The target is a MarR family transcriptional regulator from the Terrabacteria group. The site is a mostly helical surface where hydrophobic side chains lie among glutamates, with a short stretch of loop alongside.

Target sequence: MEEKREITTLNRTPVFAWLRMARIVQKVQYDANKQLRPWNLTLAQFDVLAQVGTTEGMTQQELAASLLVTKGNISQLLDKMELAGLLVRKQEKGRAFRIYLTEEGLTLFAEVVPAHEDFIMQQFLTLSSQEQAQLLSILRKLDHALKS

The starting design is a 68-residue minibinder: PSRRMLRLARQLERSMEDADPEARRRFERLFRRFMRATSPEESAALLKEMKRAYVGGMRELVRAFRRE

Predicted structure:
């Protein structure tokens, strides 16, 4: 802190903000897995269900890039969900497979996503509506500046 | 409609508040019919239609979010 630095102290606010965000994500993901158990879904499976349900016809590579919690090769995850009847992979000749929800998958989406949205909203209830809007605005600004 | 069906239908209705006006009006018509349904078959069919309307609304919401 002393004379070796600028007249102003070192600003560690970004480091502490990062640590808080990382801890919050871990807490929410842990509880989200528990919240999903009545539907026999892991958070990874929910991530796929939500992404495919809102954007049909992605390739496996495109889907992998869009997933929020799942990293790496998703082949086994997709195999399991296809076997469970939640999605199908379709191929046009000479092209990569594209991923679609089945009727059963769409039905599950419409049951599970609203409940999961309510769960997420409950995590933020300690913040006022104004604080929630400010948080989203700040996060959007940062997210936009960082490279994908 | 059962208590579980009502709970889901209410969740879907709240989720549709952000939908475009036409989608929201279509959903509200389905919701009113659902609230008046007296047979299990009619309730299930209307809830299925409401689920599909919800999926469409979520697709539009995500597209809008990604453009921002």
């Amino acid at each position: 802190m002393e004379e070796k630095r600028e007249i102003t102290t070192l600003n560690r606010t970004p480091v502490f903000a990062w640590l808080r965000m990382a801890r919050i994500v871990q807490k929410v993901q842990y509880d989200a897995n528990k919240q999903l158990r009545p539907w026999n879904l892991t958070l990874a499976q929910f991530d796929v269900l939500a992404q495919v349900g809102t954007t049909e016809g992605m390739t496996q590579q495109e889907l992998a890039a869009s997933l929020l919690v799942t990293k790496g090769n998703i082949s086994q995850l997709l195999d399991k969900m296809e076997l469970a009847g939640l999605l199908v992979r379709k191929q046009e000749k000479g092209r990569a497979f594209r991923i679609y929800l089945t009727e059963e998958g769409l039905t599950l989406f419409a049951e599970v996503v609203p409940a999961h949205e309510d769960f997420i909203m409950q995590q933020f209830l300690t913040l006022s509506s104004q604080e929630q809007a400010q948080l989203l605005s700040i996060l959007r600004k940062l997210d936009h500046a960082l490279k994908s | 409609p059962s208590r579980r069906m009502l709970r889901l239908a209410r969740q879907l209705e709240r989720s549709m508040e952000d939908a475009d006006p036409e989608a929201r009006r279509r959903f509200e018509r389905l919701f009113r019919r659902f609230m008046r349904a007296t047979s299990p078959e009619e309730s299930a069919a209307l809830l299925k239609e409401m689920k599909r309307a919800y999926v469409g609304g979520m697709r539009e919401l995500v597209r809008a979010f990604r453009r921002e």

All structures and binding effects described here are computed, and experiments might show something different.

In the starting model, the binder's third helix supplies most of the interface. Its Y54, V55 and M58 cover a patch formed by target L106, F109, A110 and P114, while its R59, V62 and R66 follow the target from Q51 to E56. The binder's first helix meets target E111, P114 and E117, and its last residue reaches target R140. Each mutant changes the binder and is compared with the current lead, initially the starting design.

K51->H, in the third helix, gives a far poorer predicted binder. The lysine rests against target A110 and forms a salt bridge with E111, whereas the mutant cannot be placed reliably on the target. Histidine is rigid, polar and mostly neutral, so it may offer neither the charge nor the aliphatic surface of lysine.

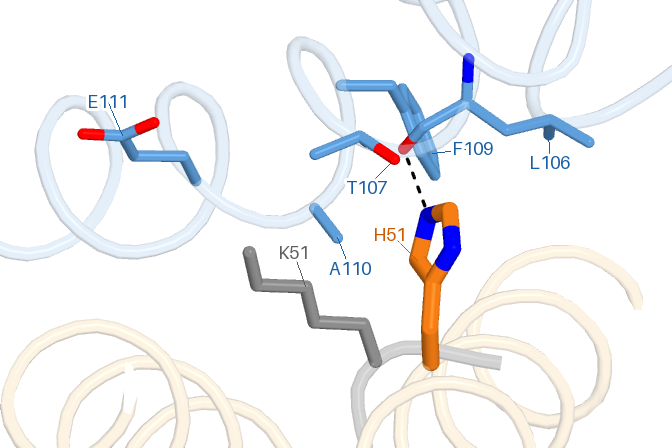
Binder mutation K51->H near target A110 and E111, with the old side chain in gray, the new one in orange and target residues in blue. The close-ups each come from a single predicted structure, whose polar contacts are dashed; some don't hold up in repeat predictions, and the text doesn't count them.

V62->Q, farther along the same helix, is predicted to weaken binding. Valine and glutamine both lie against target T54, so the contacts do not explain the loss. A compact nonpolar group may simply suit the threonine's methyl better than a flexible amide does.

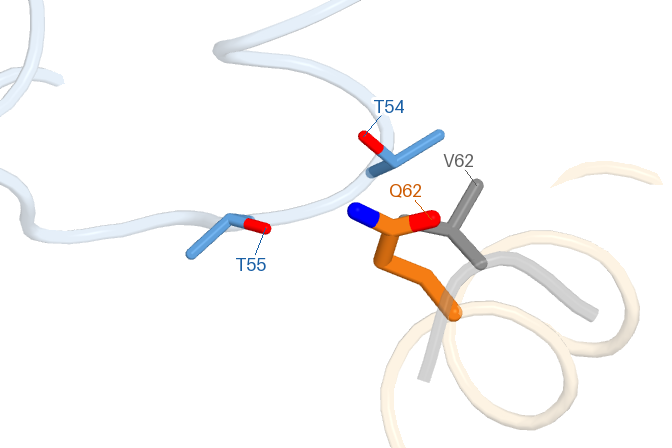
Binder mutation V62->Q beside target T54 and T55.

With S15->D in the first helix, predicted affinity falls sharply. The serine hydrogen-bonds to target E117, and no dependable binding arrangement emerges for the mutant. The likely cause is that aspartate removes a hydrogen-bond donor and sets a negative charge beside the glutamate.

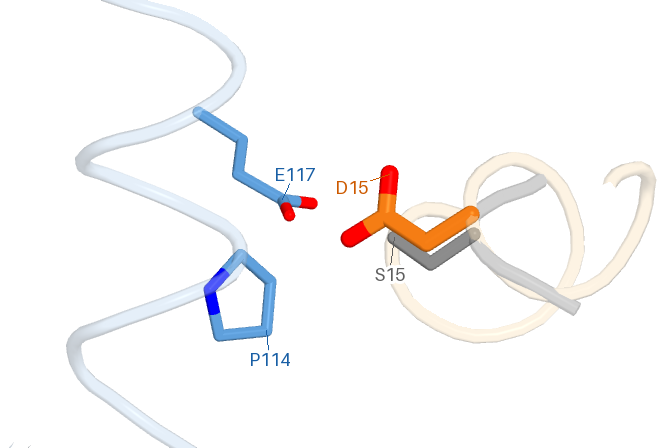
Binder mutation S15->D, overlaid on the starting design's pose, with target P114 and E117.

Computed binding goes down steeply with Y54->M. This third-helix tyrosine contacts target F109, A110 and P114, and with methionine in its place the binder's position becomes uncertain. A broad ring is a good partner for phenylalanine and proline, and a thin, flexible chain probably cannot cover the same surface, even though it is hydrophobic.

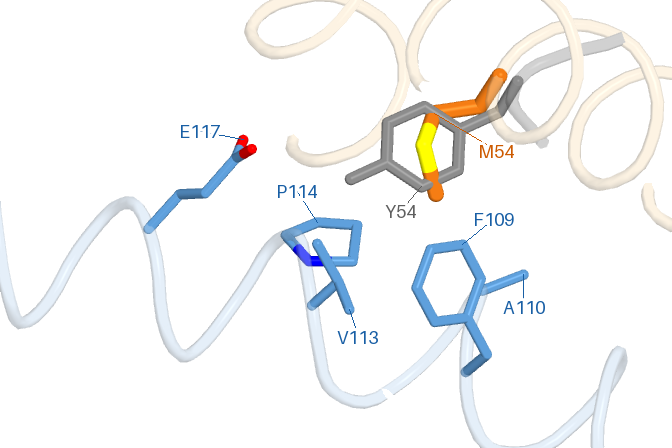
Binder mutation Y54->M among target F109, A110, V113 and P114.

The predicted effect of R59->H, also in the third helix, is strongly negative. Arginine hydrogen-bonds to the backbone of target G53, lies along T54 and E56, and forms a salt bridge with E56. The mutant yields no trustworthy complex to inspect, but a short, stiff ring plausibly lacks the reach to follow this surface to the G53 backbone.

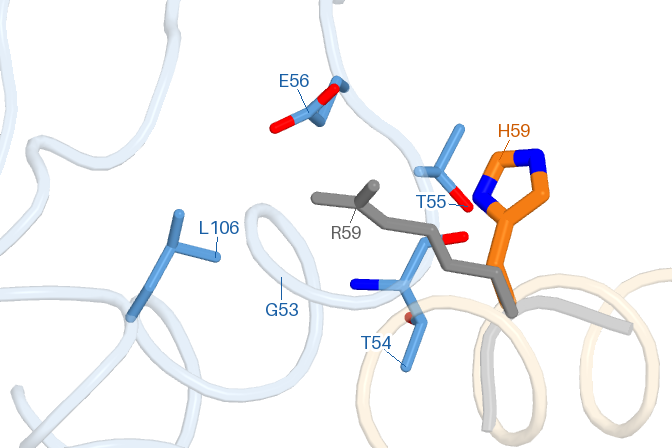
Binder mutation R59->H with target G53, T54, T55 and E56.

L12->N, in the first helix, is predicted to weaken binding greatly. The leucine only grazes target A110 and P114, yet the mutant has no well-defined placement. Such light contacts do not account for the size of the loss. Leucine may help hold the binder's helices together, a role ill suited to asparagine, which is polar and a poor helix former.

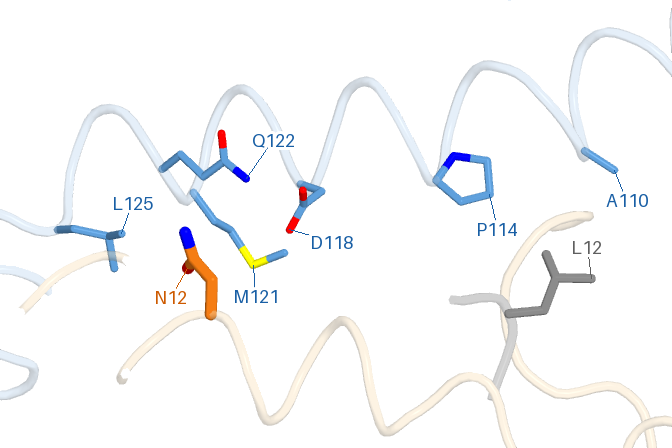
Binder mutation L12->N, overlaid on the starting design's pose, near target A110 and P114.

R52->H, in the third helix, gives a better predicted binder. The arginine's salt bridge with target E103 becomes a hydrogen bond from histidine, and binder K48 gains a contact with the same glutamate. The smaller side chain may leave room for K48 while keeping a polar link of its own. This mutant becomes the current lead, and H52 is carried forward.

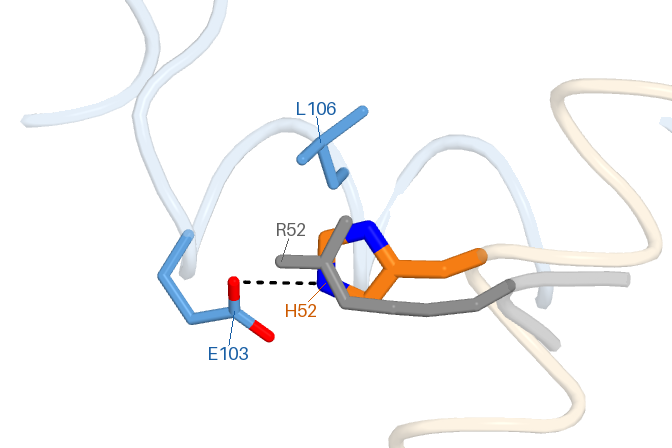
Binder mutation R52->H beside target E103 and L106.

Predicted affinity falls with L8->R in the first helix. Leucine sits against target E111, and arginine keeps that contact while adding a hydrogen bond to the E111 backbone, so the contacts alone would not suggest a loss. No salt bridge appears, and the new bond may not repay the cost of confining a flexible, charged group where leucine was.

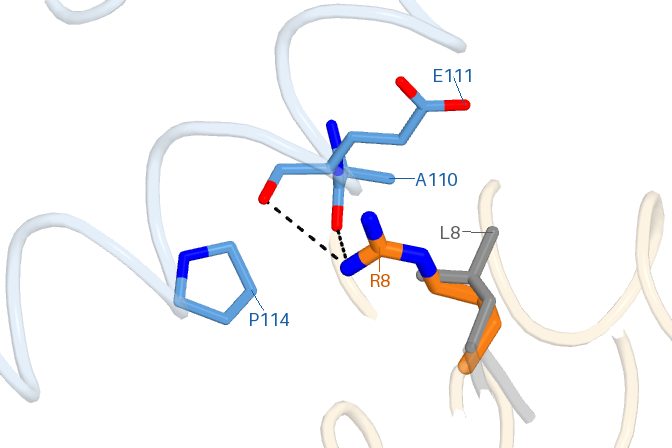
Binder mutation L8->R near target A110, E111 and P114.

With K51->I, computed binding goes up by a large margin. In the current lead, the lysine touches target T107 and A110 and no longer has its salt bridge with E111. Isoleucine keeps those contacts and adds target L106. The first helix also gains: binder L8 now meets target A110, and binder Q11 hydrogen-bonds to the backbone of target A110 and E111.

A branched hydrocarbon seems to suit this largely nonpolar spot and may let both helices settle closer. That would also fit the earlier loss with the polar histidine ring. The current lead now carries K51->I + R52->H.

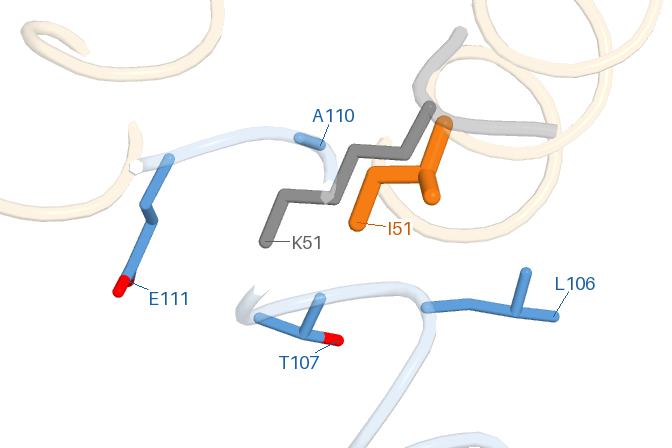
Binder mutation K51->I with target L106, T107, A110 and E111.

E68->D, at the binder's C terminus, leaves predicted affinity about the same. Either residue touches target R140, forms a salt bridge with it, and hydrogen-bonds through its own backbone to target H144. The tail can probably adjust to a shorter acid. The current lead keeps E68.

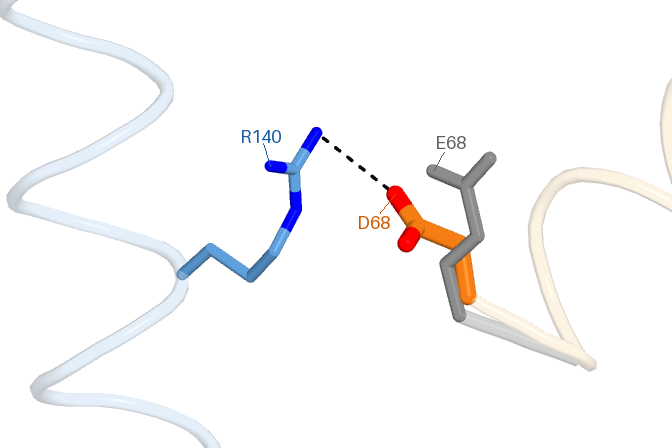
Binder mutation E68->D next to target R140.

For V55->M, in the third helix, the predicted effect is negative. Valine fits against target L106 and F109, and methionine touches these and extends to G53. The wider contact brings no benefit, perhaps because the longer chain crowds a space that valine already fills, or gives up more freedom on binding.

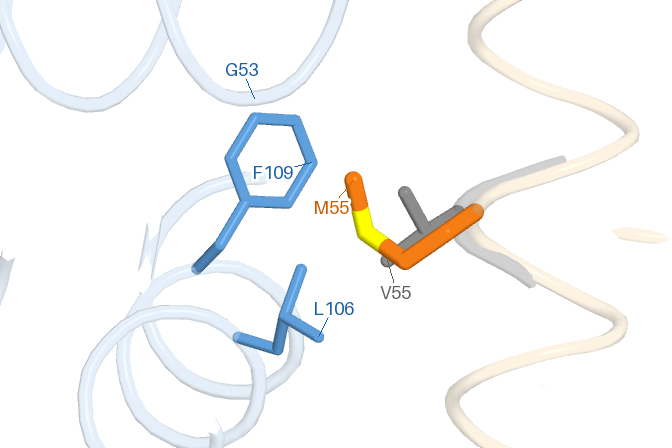
Binder mutation V55->M among target G53, L106 and F109.

Computed binding holds roughly steady with R66->H, near the end of the third helix. Arginine hydrogen-bonds to target Q51 and T55, while histidine makes no lasting contact with the target. Those bonds apparently contribute little, as is common at an interface's edge, where water competes for polar groups. The mutation is not carried forward.

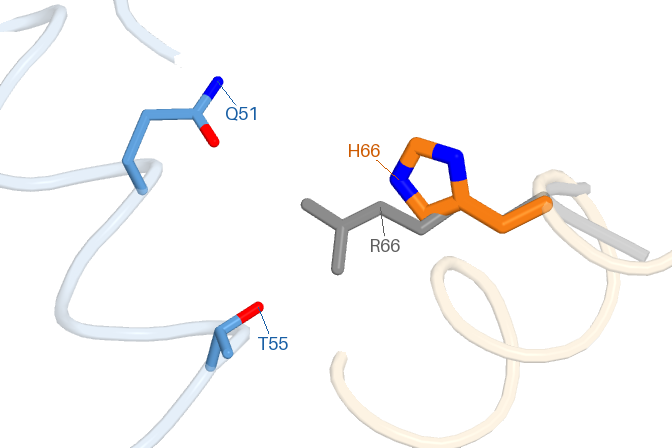
Binder mutation R66->H near target Q51 and T55.

R4->H, early in the first helix, has an essentially neutral predicted effect. In the current lead the arginine forms a salt bridge with target E111, and histidine replaces it with a hydrogen bond. A full positive charge therefore seems unnecessary here, though R4 stays.

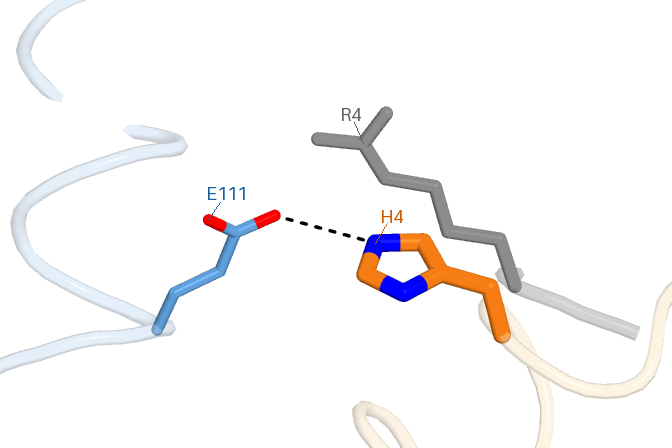
Binder mutation R4->H beside target E111.

L12->N, now made in the lead carrying I51 and H52, again gives a far poorer predicted binder. Here the leucine rests against target A110. Asparagine instead hydrogen-bonds to the A110 backbone, and binder Q11 loses its own bond to that backbone. The mutant thus appears to give up nonpolar packing merely to move a hydrogen bond between neighbors, and it may also destabilize the helix.

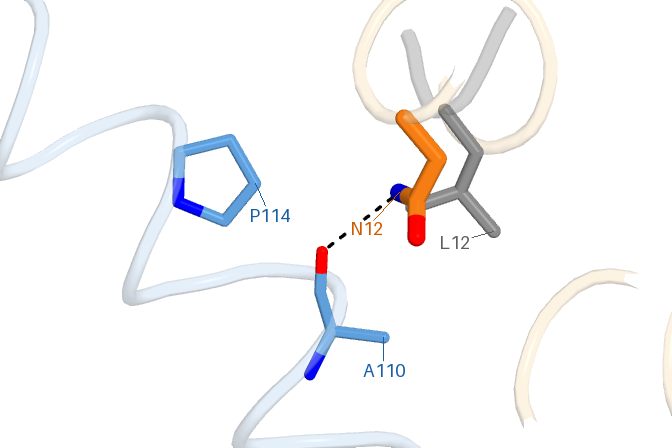
Binder mutation L12->N with target A110 and P114.

Predicted affinity is little changed by Q11->A, one residue away. Glutamine hydrogen-bonds to the backbone of target A110 and E111 and leans on P114, while alanine only brushes P114. These bonds look dispensable, which suggests that the loss with L12->N owes more to replacing leucine than to disturbing Q11. The current lead retains the glutamine.

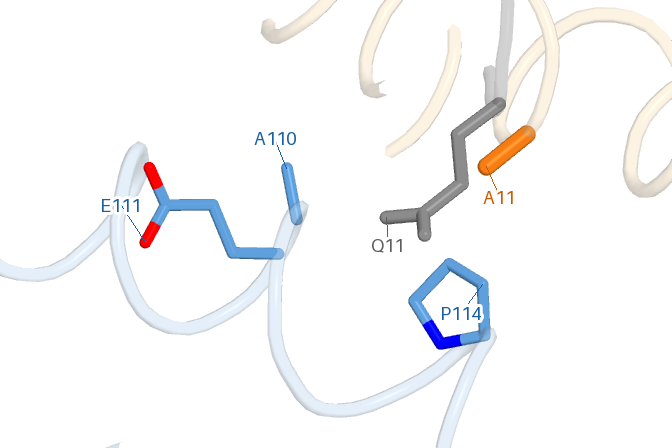
Binder mutation Q11->A near target A110, E111 and P114.

R59->Q gives about as good a predicted binder as the current lead. Glutamine keeps the hydrogen bond to the backbone of target G53 and the contact with T54, but loses all contact with E56, including the salt bridge. Set beside the histidine result, obtained in the starting design, this suggests that a long, flexible hydrogen-bond donor matters more here than charge. R59 remains in place.

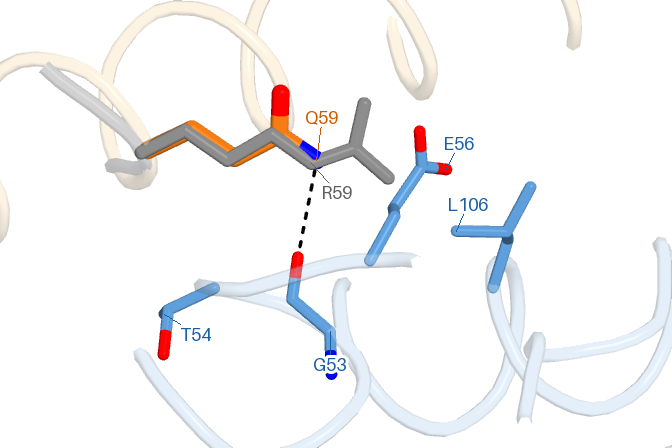
Binder mutation R59->Q with target G53, T54 and E56.

The best design overall is K51->I + R52->H, a far better predicted binder than the starting design, with a confidently modelled interface.

Final sequence: PSRRMLRLARQLERSMEDADPEARRRFERLFRRFMRATSPEESAALLKEMIHAYVGGMRELVRAFRRE

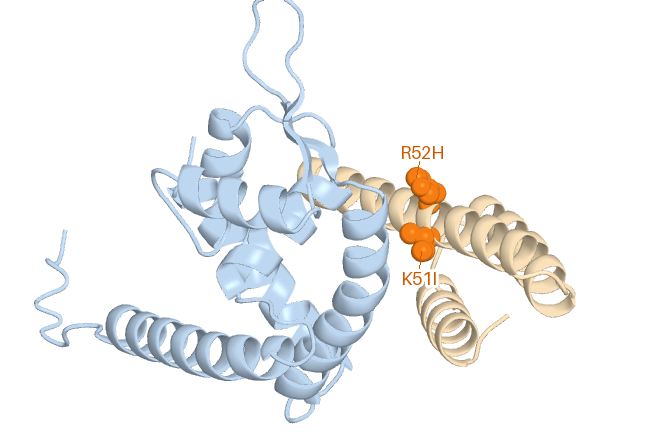
The whole final complex, with the target in pale blue, the binder in pale orange and the changed side chains, I51 and H52, as orange spheres.

For this target, the predictions favor a helix that brings well-fitted nonpolar side chains to the patch around L106, F109, A110 and P114. On the binder, that means isoleucine at 51, a broad ring such as tyrosine at 54 and a compact valine at 55. Binder M58 also meets this patch but is untested. Leucines are preferred at binder positions 8 and 12, as is valine at 62, opposite target T54.

Among the binder's polar positions, the predictions favor histidine over arginine at 52, facing target E103, and serine over aspartate at 15, facing target E117. Position 59 appears to need a flexible donor, arginine or glutamine, that reaches the backbone of target G53. Binder positions 4, 11, 66 and 68 each tolerate the single substitution tried, making them the likeliest places for variation.

The changes to avoid, by these predictions, are histidine at 51 or 59, methionine at 54 or 55, an acid at 15, and polar replacements at 8, 12 or 62. An added hydrogen bond or contact is a poor guide on its own, since predicted affinity here seems to depend more on the shape and fit of the nonpolar side chains.